Engineer: The surface this binder covers combines strands, helices and loops on a TIGR03089 family protein from Actinomycetes.

The target sequence, possibly one domain of that protein, is: MTDTVTGLVLARITDYARPLFTFYDEATGERTELSGATLGNWAAKIANYLRDEIGVAPGDAVRVDLPEHWQTAAVLLGAWWAGAHVLVGDSDGEPLVAFVTRDGVNAHDADEIVVVPLDPFAMGARDLPIGVNDFGDAVRTHGDQFRPSGAGPLAVDDRTTTSVASTPTTVSDGQRVVSTRSWSTADGIVENFAAPLLAGASLVWVRGADDPRLADLASTEKADVTLT

The starting minibinder, 91 residues long, is: GKIMTREELIELFKELFDIVIENPDDGLDKIEELLQAAGLPPDDIKTIMQGFYNFKEIRSDSHNGDKDLNEKQQNYLIDFFVEEIEEKQKQ

Analyst: The binder meets that surface with its third and fourth helices and the loop between them. All structures and binding changes here are computed from modelled interfaces, not measured.

Engineer: Binder loop residue N64 hydrogen-bonds to target E221. Does the design bind better with N to L at position 64?

Analyst: Yes, it is predicted to bind better, and this candidate becomes the parent sequence. Leucine gives up the hydrogen bond and rests against target R31. Its size and shape may suit this loop better.

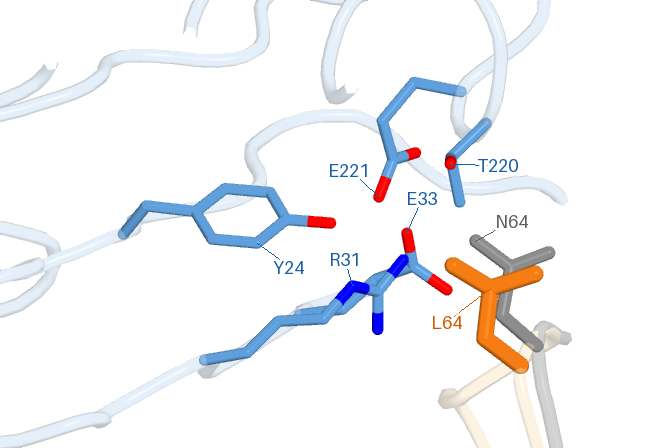
N to L at position 64, with the old side chain gray, the new one orange, and target residues including R31 and E221 blue. Each close-up shows one of several predicted models, with close polar atoms joined by dashes; the text counts only contacts that most of the models share.

Engineer: L64 now lies against target R31. Is L to F at position 64 favourable or unfavourable for binding?

Analyst: Unfavourable in the prediction, so leucine stays. Phenylalanine finds no stable partner, perhaps because its ring is too bulky here. Elsewhere, binder I58 gains target W70, while binder Q50 loses target M123.

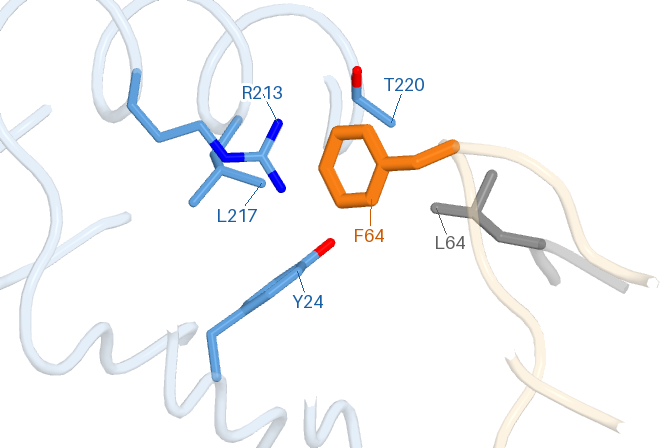
L to F at position 64 near target Y24, L217 and T220, with the old binder overlaid on the new pose.

Engineer: In binder helix 3, N54 hydrogen-bonds to the backbone of target F121. Does N to T at position 54 make a stronger binder or a weaker one?

Analyst: A stronger one, as modelled, and the edit carries forward. Threonine sits against F121 and hydrogen-bonds to target R140. Having both a methyl and a hydroxyl probably suits a spot between an aromatic ring and a charged group.

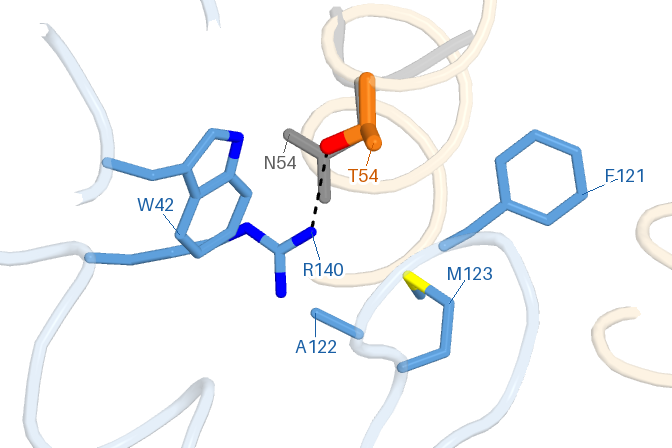
N to T at position 54, with target W42, F121 and R140.

Engineer: In binder helix 4, F80 leans on target M123. Does F to Y at position 80 make the binder stickier?

Analyst: No, it is predicted to be about equally sticky, so F80 stays. Tyrosine keeps M123, reaches target R126 and hydrogen-bonds to the backbone of target G124. The new bonding may only repay the cost of taking the hydroxyl out of water.

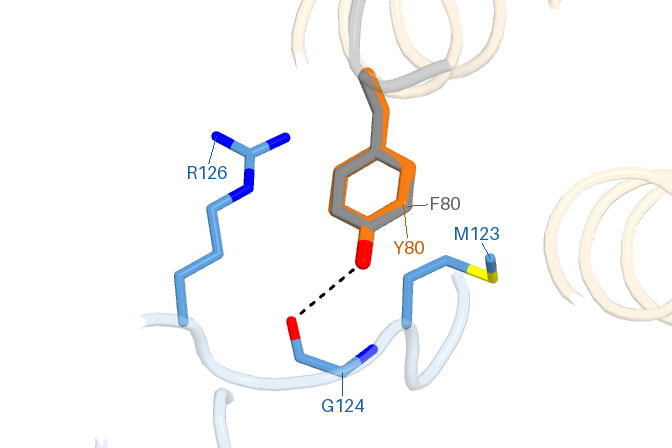
F to Y at position 80, with target M123, G124 and R126.

Engineer: Binder E57 rests on target T38, and binder F81 grazes target M123. How do E to D at position 57 and F to L at position 81 together affect recognition?

Analyst: Predicted recognition suffers badly, and neither is kept. D57 holds T38 and hydrogen-bonds to target W42, and L81 meets M123. However, binder S62 loses its hydrogen bond to target R31, and binder Q73 leaves target F121. The smaller side chains may change how the helices sit, but either edit could be responsible.

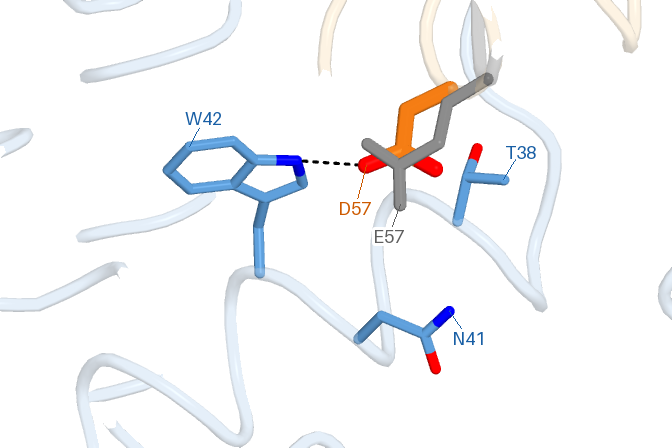
E to D at position 57, with target T38, N41 and W42.

Engineer: In binder helix 4, K72 brushes target G29 and Q73 contacts target F121. What is the expected effect of K to V at position 72 with Q to F at position 73?

Analyst: They are expected to diminish binding, so the parent sequence stands. V72 has no lasting contact, and F73 simply keeps F121. Two polar side chains become greasy without finding new partners, which may be the cost, though their effects cannot be separated.

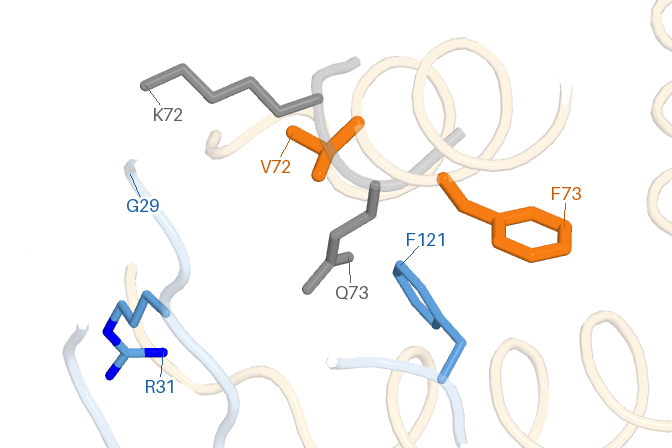
K to V at position 72 and Q to F at position 73, with target G29, R31 and F121.

Engineer: In binder helix 3, G51 skims target M123, while D61 touches target L34 and hydrogen-bonds to target S35 and T38. Is binding better with G to L at position 51 and D to T at position 61?

Analyst: No, it is computed to be far worse, and both are dropped. The binder shifts: L51 reaches target M123 and R140, while T61 makes only a backbone hydrogen bond with target R31. Binder T54, S62 and H63 also lose hydrogen bonds. Removing the aspartate's network is a plausible cause, but so is crowding by leucine.

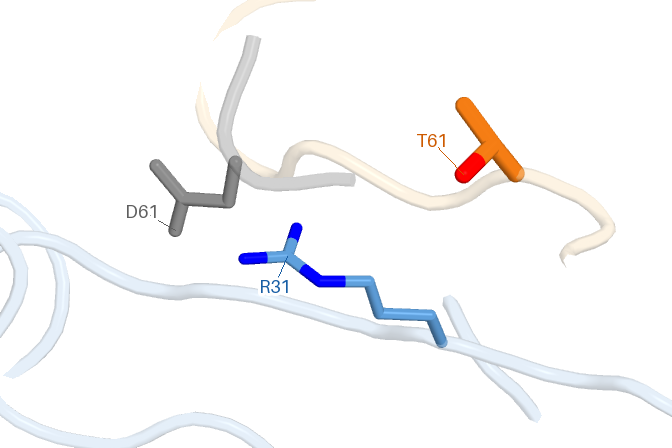
D to T at position 61 beside target R31, with the old binder overlaid on the new pose.

Engineer: On the same binder helix, F55 contacts target F121 and E57 contacts target T38. Is F to L at position 55 with E to R at position 57 favourable or unfavourable?

Analyst: Strongly unfavourable in the prediction, so neither carries forward. This candidate cannot be placed reliably on the target, leaving its contacts unknown. Arginine might repel target K45, which pairs with E57 in the starting design, or leucine might cover F121 poorly.

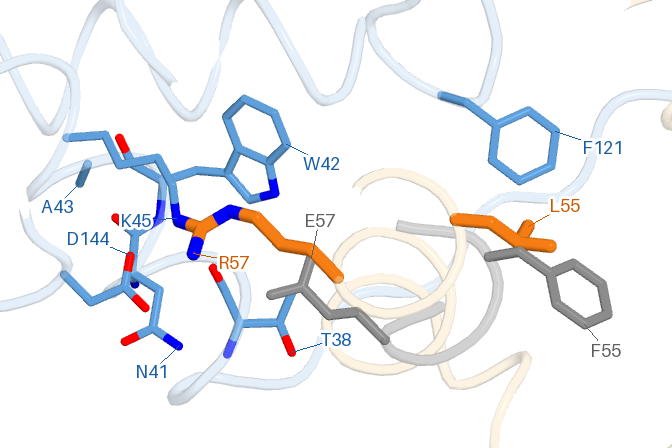
F to L at position 55 and E to R at position 57, overlaid on the earlier pose near target T38, K45 and F121.

Engineer: Y76, in binder helix 4, lies across target D119, P120 and F121. Does Y to V at position 76 give a stronger or weaker binder?

Analyst: A weaker one, by prediction, so tyrosine stays. Valine touches target G29 instead. Some hydrogen bonds appear elsewhere, but binder I58 loses F121, and binder S62 and L69 lose target R31. Valine is probably too short to span the target loop as a ring does.

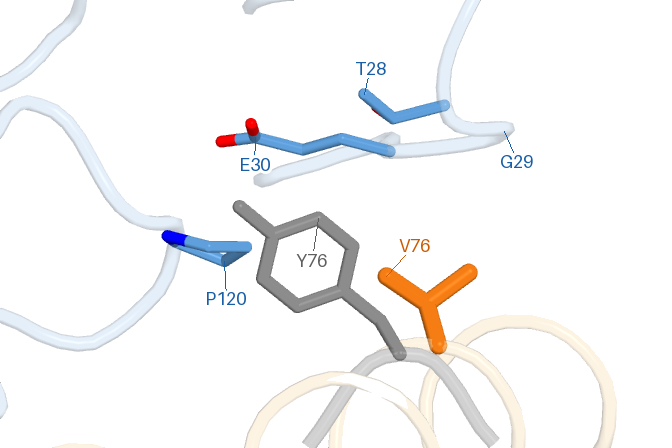
Y to V at position 76 near target G29 and P120, with the old binder overlaid on the new pose.

Engineer: Back in the binder loop, L64 rests on target R31. Does L to Q at position 64 make the binder stickier?

Analyst: No, modelled stickiness is about equal, and leucine remains. Glutamine only grazes target K222, while binder E57, I58 and D61 gain or lose contacts. Touching R31 from here therefore seems dispensable, and the contacts do not fully explain this position's preferences.

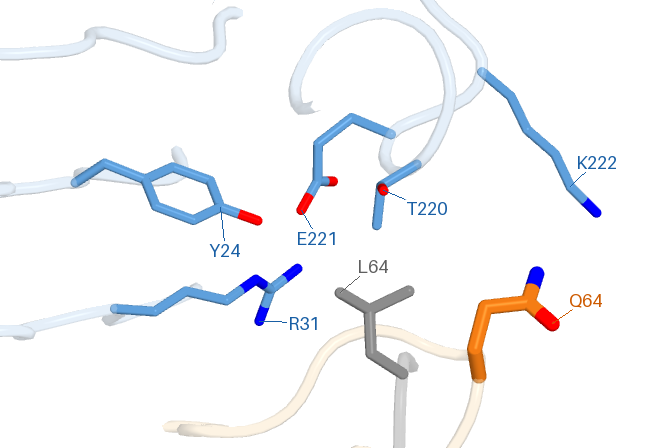
L to Q at position 64, with target R31, E221 and K222.

Engineer: Binder I58, in helix 3, touches target T32 and F121, and binder Q73 also meets F121. What do I to F at position 58 and Q to H at position 73 do to recognition?

Analyst: Predicted recognition improves, and both enter the parent sequence. F58 keeps the old partners and adds target L34, T38 and W70. H73 keeps F121 and hydrogen-bonds to the backbone of target R31, and binder L77 gains target M123. The larger ring plausibly fills a mostly nonpolar hollow while histidine supplies a polar link, but neither can be credited alone.

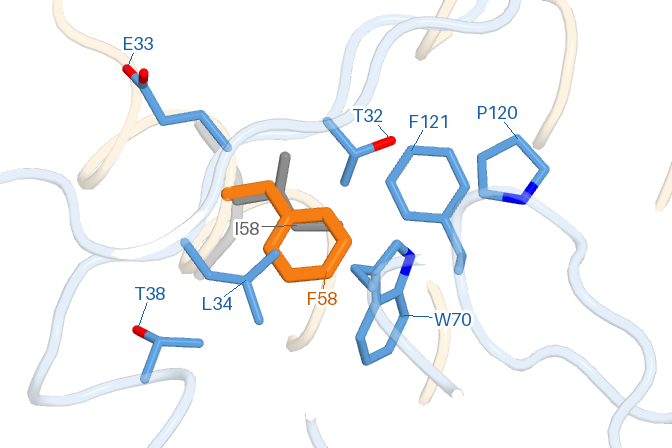
I to F at position 58, with target T32, L34, T38, W70 and F121.

Engineer: Binder Y76 now hydrogen-bonds to target D119 and covers target P120 and F121, while binder F80 touches target M123. What should I expect from Y to F at position 76 with F to Y at position 80?

Analyst: Essentially no effect on binding is expected, and neither is adopted. F76 loses the hydrogen bond but lies against all three partners, and Y80 adds target G124 and R126. The ring at 76 may matter more than its hydroxyl, unless the edits offset each other.

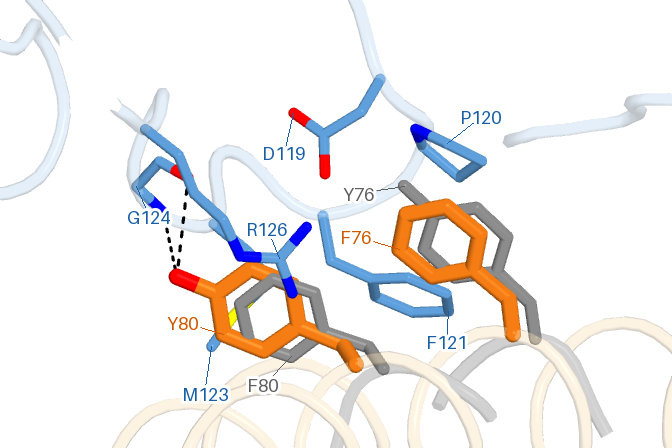
Y to F at position 76 and F to Y at position 80, with target D119, P120, F121, M123 and R126.

Engineer: Binder F81, in helix 4, scarcely reaches target M123. Does the design bind better with F to N at position 81?

Analyst: No, predicted binding is far worse, so F81 stays. Asparagine makes no persistent target contact, and the few changes elsewhere hardly explain such a drop. F81 may support the binder's own fold, which would also fit the earlier loss involving leucine here.

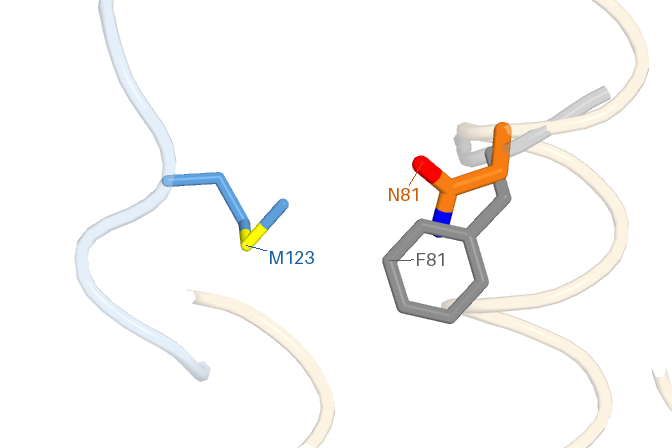
F to N at position 81, with target M123.

Engineer: Binder loop residue H63 hydrogen-bonds to target E33 through both backbone and side chain. Is H to Y at position 63 favourable or unfavourable?

Analyst: Unfavourable, as computed, so histidine is retained. Tyrosine keeps the backbone bond and meets target P19, but the side-chain bond disappears, as does the one from binder S62 to target R31. The longer ring probably fits this polar network less well.

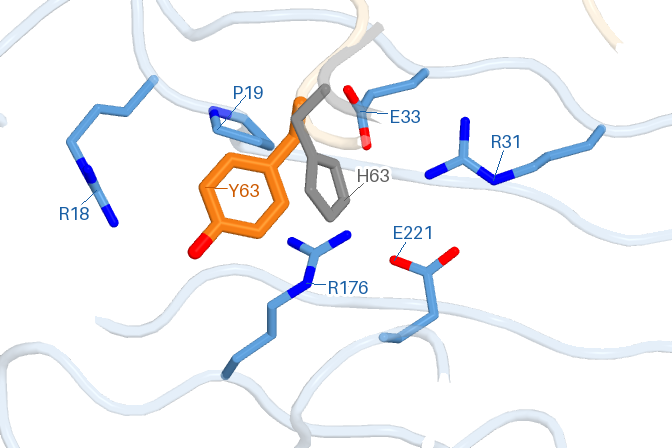
H to Y at position 63, with target P19, R31 and E33.

Engineer: Binder F80 still rests on target M123. In the current parent sequence, does F to Y at position 80 alone give a stronger or weaker binder?

Analyst: Neither; predicted binding is equivalent, and F80 stays. Tyrosine contacts target M123 and R126, with hydrogen bonds to both. Either ring seems adequate, which also suggests that phenylalanine at 76 costs little in the earlier pair.

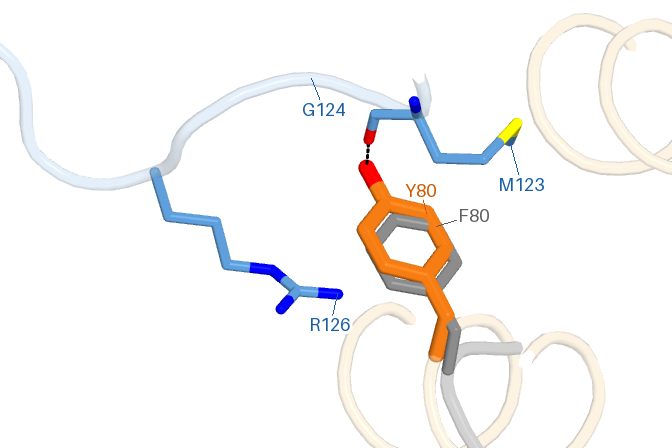
F to Y at position 80, beside target M123, G124 and R126.

Engineer: Which design is best overall?

Analyst: The one combining N to T at position 54, I to F at position 58, N to L at position 64 and Q to H at position 73. It is predicted to bind far better than the start, with a confidently modelled interface.

Its sequence is: GKIMTREELIELFKELFDIVIENPDDGLDKIEELLQAAGLPPDDIKTIMQGFYTFKEFRSDSHLGDKDLNEKHQNYLIDFFVEEIEEKQKQ

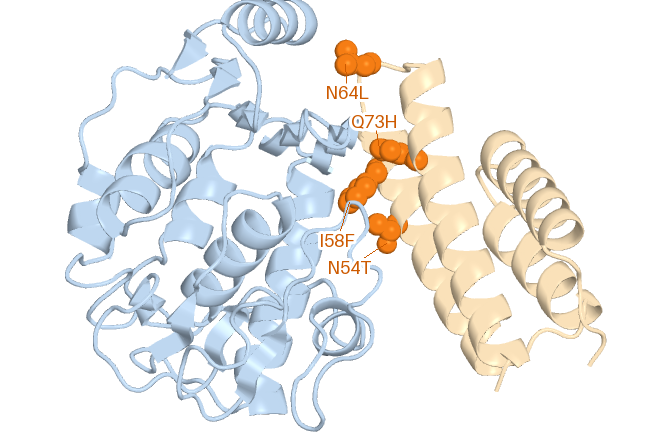
The whole final complex, with the target pale blue, the binder pale orange and side chains that differ from the start as orange spheres.

Engineer: What does this target want from a binder?

Analyst: The predictions favour surrounding target F121 with binder T54, F58, H73, Y76 and L77. That suggests a small, partly polar residue at 54, a large hydrophobe at 58 together with a polar ring at 73, and aromatics at 76 and at 80, over target M123. They also favour polar anchors: binder D61 for target S35 and T38, binder H63 for target E33, and binder E83 and E84 for target R126. Leucine or glutamine suits position 64.

They disfavour bulkier rings at 63 and 64, valine at 76, and replacing F81, however little of the target it touches. Changes at 51, 55, 57, 61 and 72 warrant caution, though each appears only in a pair. Extra contacts alone, as tyrosine at 80 shows, need not improve predicted binding.